The target is a condensation domain-containing protein from Pseudomonas.

Target sequence: VARVPGGVANVQDIYGLAPLQEGILYHHLMAPGDDPYQRTVLFNFDNQERVQQFAAALQTVIARHDILRTSVLWEGLDEPVQVVWRHAELSVEEINLDLEATDLTAQLQKALDPRHHHMDIRQAPMMRIVYAHDSVNDRWAALLVFHHLINDATSLPVLAHEIEACMQGQEHQLPVSMPYRNYVAQARLGVSIES

Starting minibinder sequence: LSGNYEYFEIVNVEKDEDGEDKRAAEVRFYDKDDNIIKTVTVKIERVGDNYDIYARIDNLGMDITISDVAPDDEIFKQFSQILDIIEKYLN

Folding the sequences together gives this model.
Amino acid sequence: VARVPGGVANVQDIYGLAPLQEGILYHHLMAPGDDPYQRTVLFNFDNQERVQQFAAALQTVIARHDILRTSVLWEGLDEPVQVVWRHAELSVEEINLDLEATDLTAQLQKALDPRHHHMDIRQAPMMRIVYAHDSVNDRWAALLVFHHLINDATSLPVLAHEIEACMQGQEHQLPVSMPYRNYVAQARLGVSIES
Amino acid sequence: LSGNYEYFEIVNVEKDEDGEDKRAAEVRFYDKDDNIIKTVTVKIERVGDNYDIYARIDNLGMDITISDVAPDDEIFKQFSQILDIIEKYLN
């Protein structure tokens, strides 16, 4: 697979999309510059070390969950597939804020490269972090940008729990993650029966 | 909900008369020796046609803000369900 860093050696799995994922992919393709399933979450941390701990924890969580290391391919295929990477590096970027502006979230979103205003779902992970020092409030603002394609199997509360555990050095207590392909197979059977 | 704890205490629950404009809860988690491990705050507030979601996990020094979340958004449903569960423990 040409788009995966390291080529075939970095490919862990390939399988089809669940019906909900197919709908989300359709919307992404119909609106490449304004994808309604691209999400942003604003975090505020008391200090810079917490931002670094959060980013490292998220990288560990990405390694734990195959859906978080997944990209989607569709070009030249009979049907779209998702490709699970063995390793997917999280993008983390520090920027400087204009402290006279009134909306830090808008500045963070603007600081995202305009050419990457939408998430490239052909790359994994489908998320990135942009952060900055907010000296007016004496805290560190971080914007997590992610795509809803990864949200079906792993809810935000579950991600928050795992990130918390990793930030506290307790990741060894986390349960073994189930492969997402099991969920996709079940969802396809359920939709077929009901329709 | 989260982590290694022995028990929790619902410290505060807030919602307006019909639960449409504002919902909030604060939950404190304890270890077996009655020490506070963390306090988790969740708040959903209506802003126009959409909602703002706020959460804090105090032992991490971390605030979470999600703005302009539509009521049919999966994120809104997830946080609303968290508050539904907390509110059931009071009833």
């Amino acid at each position: 697979v040409a788009r995966v860093p390291g080529g075939v050696a970095n490919v862990q799995d390939i399988y089809g999309l669940a019906p909900l994922q197919e709908g989300i992919l359709y919307h992404h393709l119909m609106a490449p510059g304004d994808d309604p399933y691209q999400r942003t979450v604003l975090f505020n941390f008391d200090n810079q070390e917490r931002v670094q701990q959060f980013a490292a924890a998220l990288q560990t969580v990405i390694a734990r969950h195959d859906i978080l290391r997944t990209s989607v391919l569709w070009e030249g295929l009979d049907e779209p597939v998702q490709v699970v990477w063995r390793h997917a590096e999280l993008s983390v970027e520090e920027i400087n804020l204009d402290l006279e502006a009134t909306d830090l979230t808008a500045q963070l979103q603007k600081a995202l490269d305009p050419r990457h205003h939408h998430m490239d779902i052909r790359q994994a992970p489908m998320m990135r972090i942009v952060y900055a020092h907010d000296s007016v409030n004496d805290r560190w603002a971080a914007l997590l940008v992610f795509h809803h394609l990864i949200n079906d199997a792993t809810s935000l509360p579950v991600l928050a729990h795992e990130i918390e555990a990793c930030m506290q050095g307790q990741e060894h207590q986390l349960p073994v993650s189930m492969p997402y392909r099991n969920y996709v197979a079940q969802a396809r059977l359920g939709v077929s029966i009901e329709s | 909900l989260s982590g290694n704890y022995e028990y929790f205490e619902i410290v505060n629950v807030e919602k307006d008369e019909d639960g449409e404009d504002k919902r909030a809860a604060e939950v404190r988690f304890y270890d077996k020796d009655d020490n506070i491990i963390k306090t988790v705050t969740v708040k959903i507030e209506r802003v126009g046609d959409n909602y703002d979601i706020y959460a804090r996990i105090d032992n991490l020094g971390m605030d979470i803000t999600i703005s302009d979340v539509a009521p049919d958004d999966e994120i809104f449903k997830q946080f609303s369900q968290i508050l539904d569960i907390i509110e059931k423990y009071l009833n």

None of these binders has been made or assayed; all structures and effects on binding are computed predictions.

## Round 1: Ile75 to Leu

Ile75, in the binder's helix, packs against target Arg39 and Leu156. For the Leu variant, predicted affinity stays level with that of the starting design, which remains the incumbent. Leucine touches the same residues, suggesting that the site accepts either shape of an equally large aliphatic side chain.

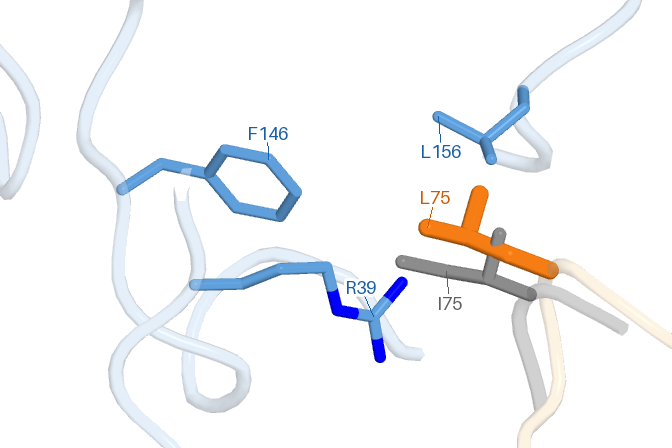
Binder Ile75 (gray) to Leu (orange), with target Arg39, Phe146 and Leu156 (blue). Only one of the repeated predictions is pictured each time, with dashes for its possible hydrogen bonds; the discussion ignores those that don't recur across predictions.

## Round 2: Met62 to Asn

Met62, on the binder's fifth strand, rests against target Phe43, Phe45 and Phe54. The swap to Asn is predicted to be strongly unfavorable and is discarded. No reliable bound arrangement emerges, so new contacts cannot be assigned. A short, polar amide is probably a poor substitute for flexible, hydrophobic methionine among aromatic rings.

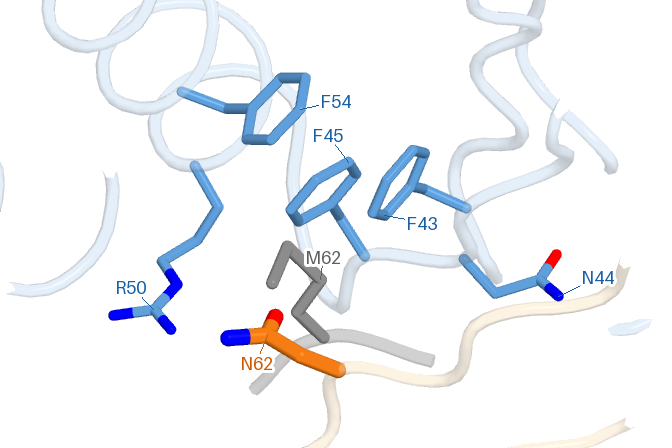
Binder Met62 to Asn, with target Phe43, Phe45, Arg50 and Phe54.

## Round 3: Asn4 to Tyr

Binder loop residue Asn4 hydrogen-bonds to target Gln173. The Tyr variant is expected to bind about as well as the incumbent, which is kept. Tyrosine only grazes target His161, Gln170 and Gln173, and a salt bridge between binder Arg56 and target Asp46 disappears. Neither that bridge nor the original hydrogen bond appears essential.

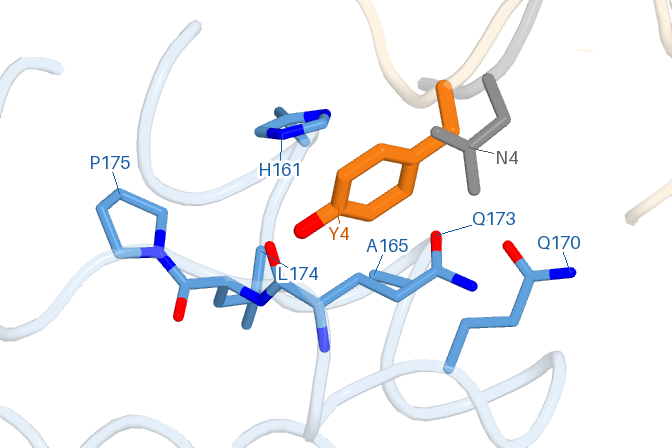
Binder Asn4 to Tyr, with target His161, Gln170 and Gln173.

## Round 4: Leu60 to Val

Leu60, on the binder's fifth strand, packs against target Glu164 and Met167, while its backbone hydrogen-bonds to target Arg50. The sequence containing Val60 is predicted to bind more tightly and becomes the incumbent.

Valine keeps these contacts and adds target Gln168. Binder Ile57 now packs against target Ala160 and Glu164, and binder Asn4 against target Gln173, although target Asp46 loses its bonds to binder Arg56 and Gly61. The shorter, beta-branched side chain suits a strand and may let the binder settle closer to the target helix.

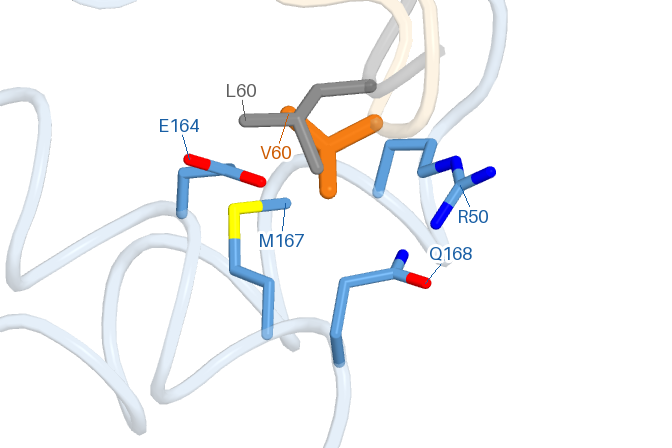
Binder Leu60 to Val, with target Arg50, Glu164, Met167 and Gln168.

## Round 5: Ile66 to Trp

Further along the same binder strand, Ile66 contacts target Val41 and Leu156. With Trp here, computed affinity falls relative to the incumbent, and the swap is dropped. Tryptophan retains both partners, but packing is lost between binder Leu1, Lys38 and Ile75 and target Pro157, Glu164 and Arg39, respectively. The bulky indole may displace the binder slightly.

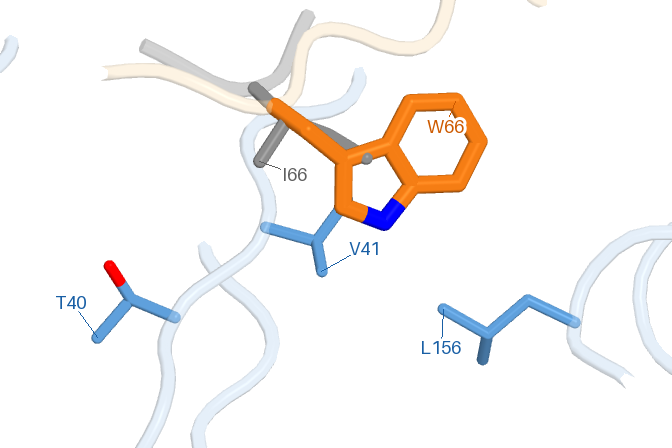
Binder Ile66 to Trp, with target Thr40, Val41 and Leu156.

## Round 6: Gly61 to Lys

Gly61, also on the binder's fifth strand, lies in marginal contact with target Asn44, Phe45 and Asp46. Lysine has no appreciable predicted effect, so the incumbent stands. It packs against target Asp46 and Arg50, while binder Val60 loses its backbone bond to that arginine and binder Leu1 leaves target Pro157. Gains and losses may cancel.

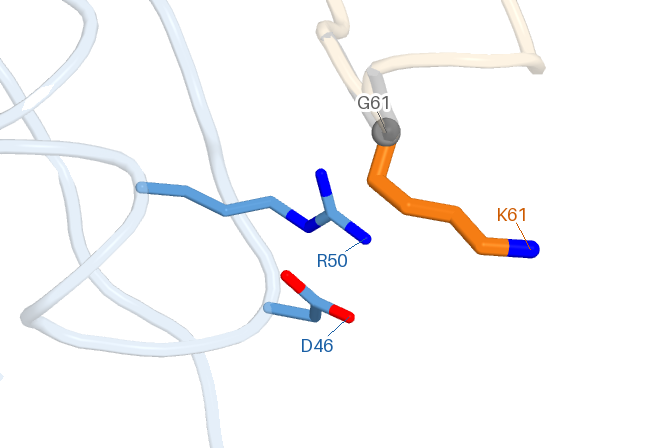
Binder Gly61 to Lys, with target Asp46 and Arg50.

## Round 7: Leu1 to Ile

Leu1, in the binder's N-terminal loop, packs against target Pro157. The Ile variant is modelled as a weaker binder than the incumbent and is set aside. Isoleucine makes no persistent target contact, and binder Ile75 no longer packs against target Arg39. Branching nearer the backbone may reposition the terminus, though this explanation is tentative.

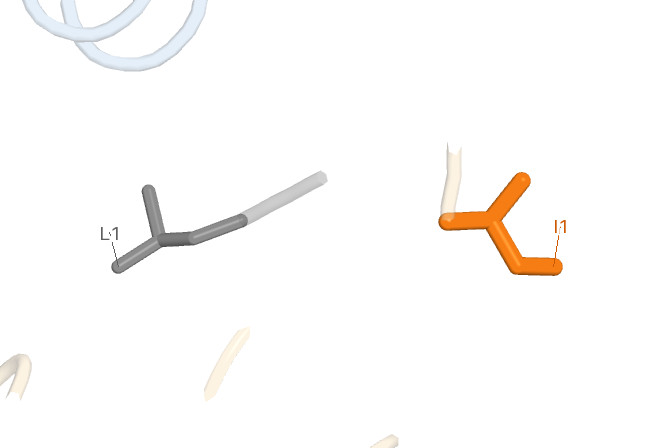
Binder Leu1 to Ile, with the old binder overlaid on the new pose and no target residue near enough to show.

## Round 8: Ile75 to Val

In the incumbent, the binder's helical Ile75 packs against target Arg39. The sequence containing Val75 binds with essentially unchanged predicted strength and is not adopted. Valine touches target Arg39 and Leu156, while binder Leu1 loses target Pro157. Together with round 1, this suggests that the position tolerates modest differences in aliphatic size and shape.

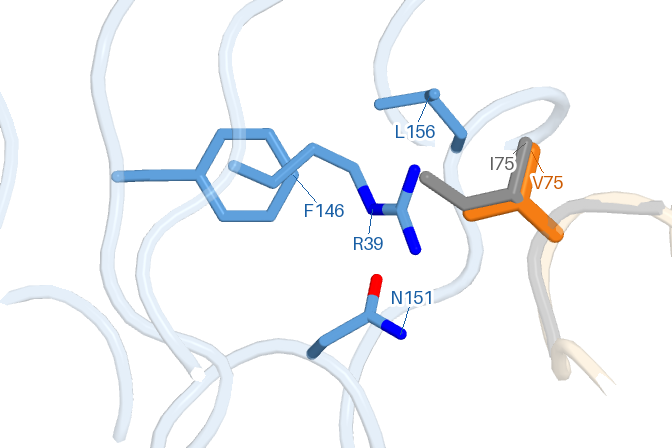
Binder Ile75 to Val, with target Arg39, Phe146, Asn151 and Leu156.

## Round 9: Gln78 to Phe

Gln78, in the binder's helix, packs against target Ser155 and Pro157 and hydrogen-bonds to the backbone of target Leu156. For the Phe variant, predicted affinity falls far below the incumbent's, and the swap is rejected.

Of those partners, phenylalanine keeps only Pro157. Binder Leu1 and Asn4 also lose their target contacts, although binder Gly61 regains its backbone bond to target Asp46. The ring cannot replace the amide's hydrogen bond, which probably helps anchor the helix.

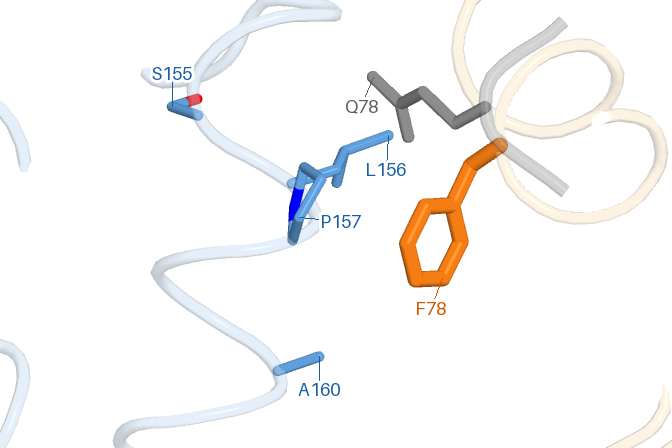
Binder Gln78 to Phe, with target Ser155, Leu156, Pro157 and Ala160.

## Round 10: Phe79 to Tyr

The next residue of the binder's helix, Phe79, rests on target Leu156 and Pro157. The swap to Tyr is computed to be about neutral, leaving the incumbent in place. Tyrosine preserves this packing, although binder Leu1 loses target Pro157. The shared ring likely does the work, with the hydroxyl tolerated but finding no target partner.

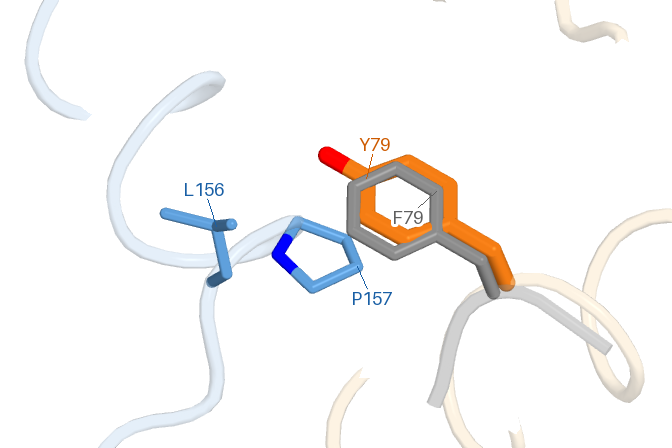
Binder Phe79 to Tyr, with target Leu156 and Pro157.

## Round 11: Val60 to Ser

Binder Val60 packs against target Glu164, Met167 and Gln168 and makes a backbone hydrogen bond to target Arg50. The Ser variant is expected to bind far worse than the incumbent and is discarded. Its placement on the target is too uncertain to interpret. Since both Leu and Val support packing here, the site probably needs a nonpolar surface that small, polar serine lacks.

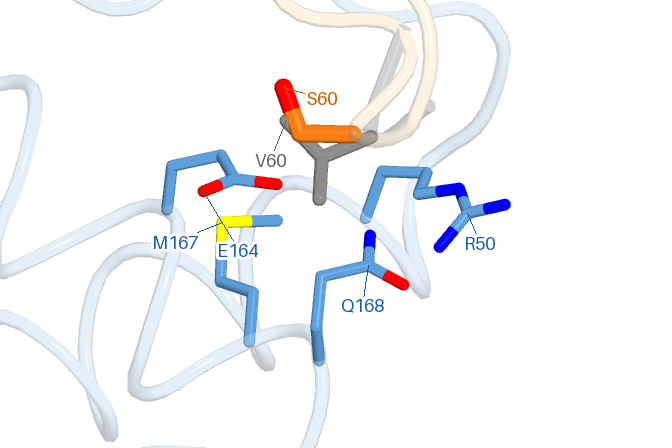
Binder Val60 to Ser, with target Arg50, Glu164, Met167 and Gln168.

## Round 12: Leu1 to Met

The binder's terminal Leu1 contacts target Pro157 in the incumbent. The sequence containing Met1 is predicted to bind much more tightly and becomes the new incumbent. Methionine merely brushes target His161, so the contacts do not explain a gain this large. Ile and Met both give up packing on target Pro157, with opposite outcomes, which makes that contact a poor guide.

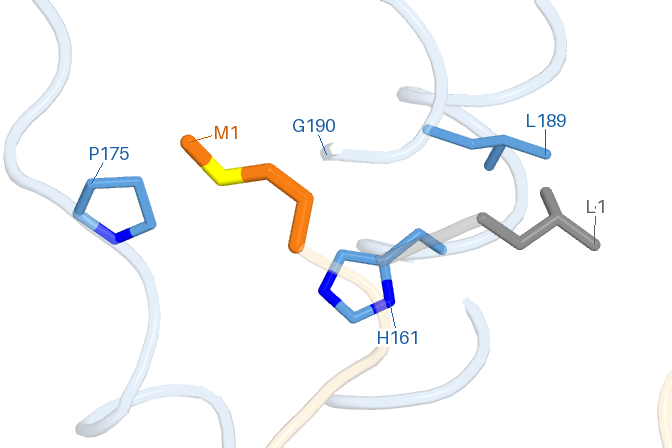
Binder Leu1 to Met, with the old binder overlaid on the new pose, near target His161, Pro175, Leu189 and Gly190.

## Round 13: Asn59 to Tyr

Binder Asn59, in the loop preceding the fifth strand, now packs against and hydrogen-bonds to target Glu164. With Tyr, predicted affinity drops sharply, and the incumbent is retained. Tyrosine packs against target Gln168 instead, while binder Met62 and Asp63 lose packing with target Ile163 and Asn44, respectively. The larger residue forfeits the bond to the glutamate and probably disturbs the adjoining strand.

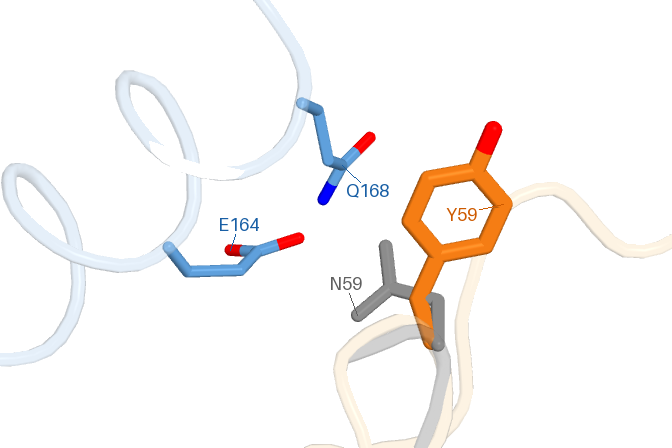
Binder Asn59 to Tyr, with target Glu164 and Gln168.

## Round 14: Ile57 to Glu

Ile57, on the binder's fourth strand, packs against target Ala160 and Glu164. Glutamate here is predicted to be highly unfavorable and is not kept. It loses the alanine contact and places a negative charge beside target Glu164. Binder Lys38, Met62 and Asp63 also lose some packing. Charge repulsion and reduced hydrophobic contact probably both contribute.

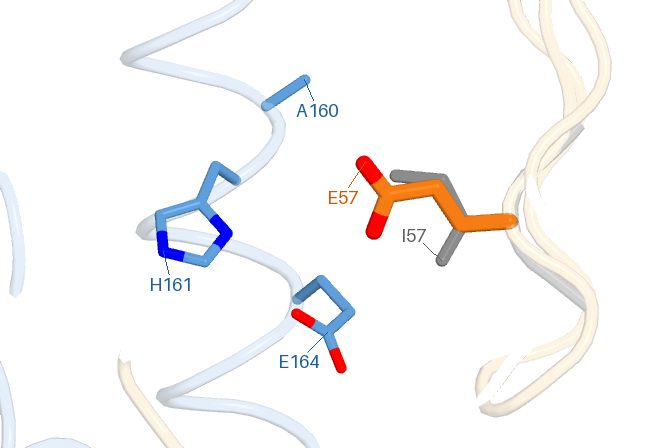
Binder Ile57 to Glu, with target Ala160, His161 and Glu164.

## Round 15: Ile66 to Tyr

Binder Ile66 still sits against target Val41 and Leu156. The Tyr variant is modelled to bind less well than the incumbent and is dropped. Tyrosine hydrogen-bonds to target Arg39 and packs against target Thr40 and Val41, but leaves Leu156. The added bond apparently cannot compensate for the ring's poorer fit.

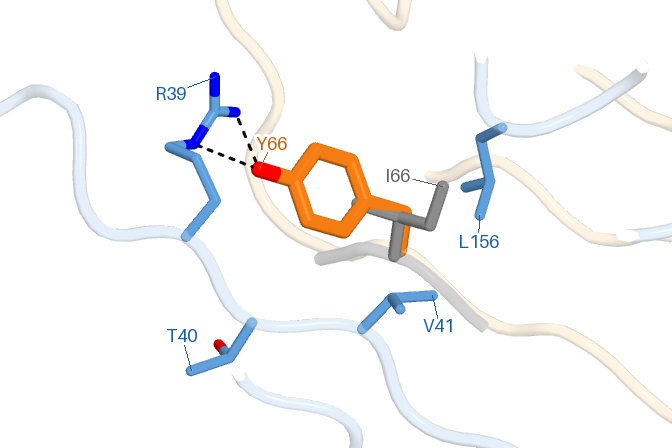
Binder Ile66 to Tyr, with target Arg39, Thr40, Val41 and Leu156.

## Round 16: Ile66 to Phe

This round replaces the same binder isoleucine, in contact with target Val41 and Leu156, with phenylalanine. The resulting sequence is predicted to bind more loosely, so the incumbent stays. Phenylalanine keeps both contacts, but binder Phe79 loses its packing on target Leu156. Trp, Tyr and Phe all fare worse here, suggesting that the space suits a compact aliphatic residue better than a ring.

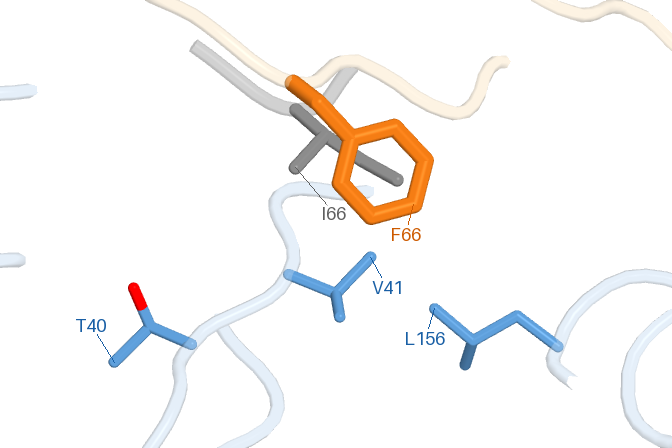
Binder Ile66 to Phe, with target Thr40, Val41 and Leu156.

## Round 17: Lys88 to Glu

Lys88, near the end of the binder's helix, has no lasting contact with the target. For the Glu variant, computed affinity stays level, and the incumbent is unchanged. Glutamate makes no stable contact either, which probably explains why the charge reversal matters so little.

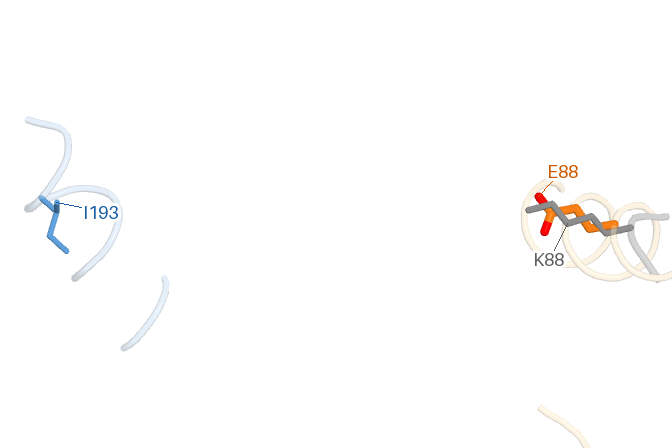
Binder Lys88 to Glu, with target Ile193.

## Final design and target preferences

The best design carries Leu60 to Val and Leu1 to Met. It is predicted to bind far better than the starting design, with a confidently modelled interface.

Final sequence: MSGNYEYFEIVNVEKDEDGEDKRAAEVRFYDKDDNIIKTVTVKIERVGDNYDIYARIDNVGMDITISDVAPDDEIFKQFSQILDIIEKYLN

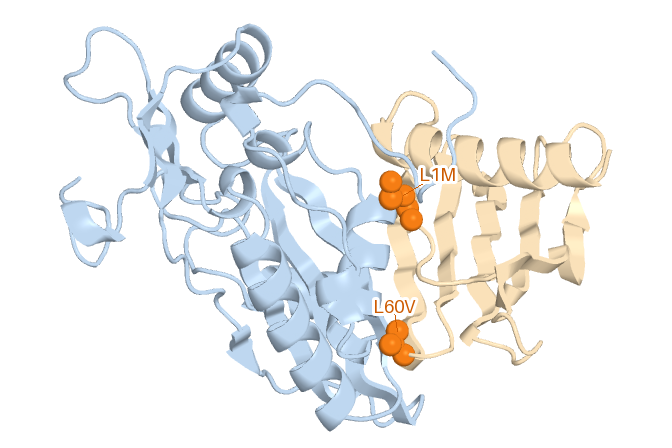
The final complex, with the target in pale blue, the binder in pale orange and the swapped side chains as orange spheres.

The predictions favor a binder strand that pairs with the target's, here through the backbones of binder Asp63 and Thr65 with target Asn44 and Leu42. Along it, they favor hydrophobic side chains: Val at binder position 60, Met at 62 against the target's phenylalanines, and Ile at 66. Binder Ile64 also packs here but was not varied.

Around target Glu164, the models prefer nonpolar Ile at binder position 57 and hydrogen-bonding Asn at 59, alongside an untested salt bridge from binder Lys38. At target Ser155 to Pro157, they favor the amide of binder Gln78, with Phe or Tyr serving equally at 79. Met is preferred at binder position 1 for reasons that remain unclear, while positions 4, 61, 75 and 88 tolerate the swaps tried.

The predictions argue against small polar residues at binder positions 60 and 62, negative charge at 57, Ile at 1, and aromatic rings at 59, 66 and 78.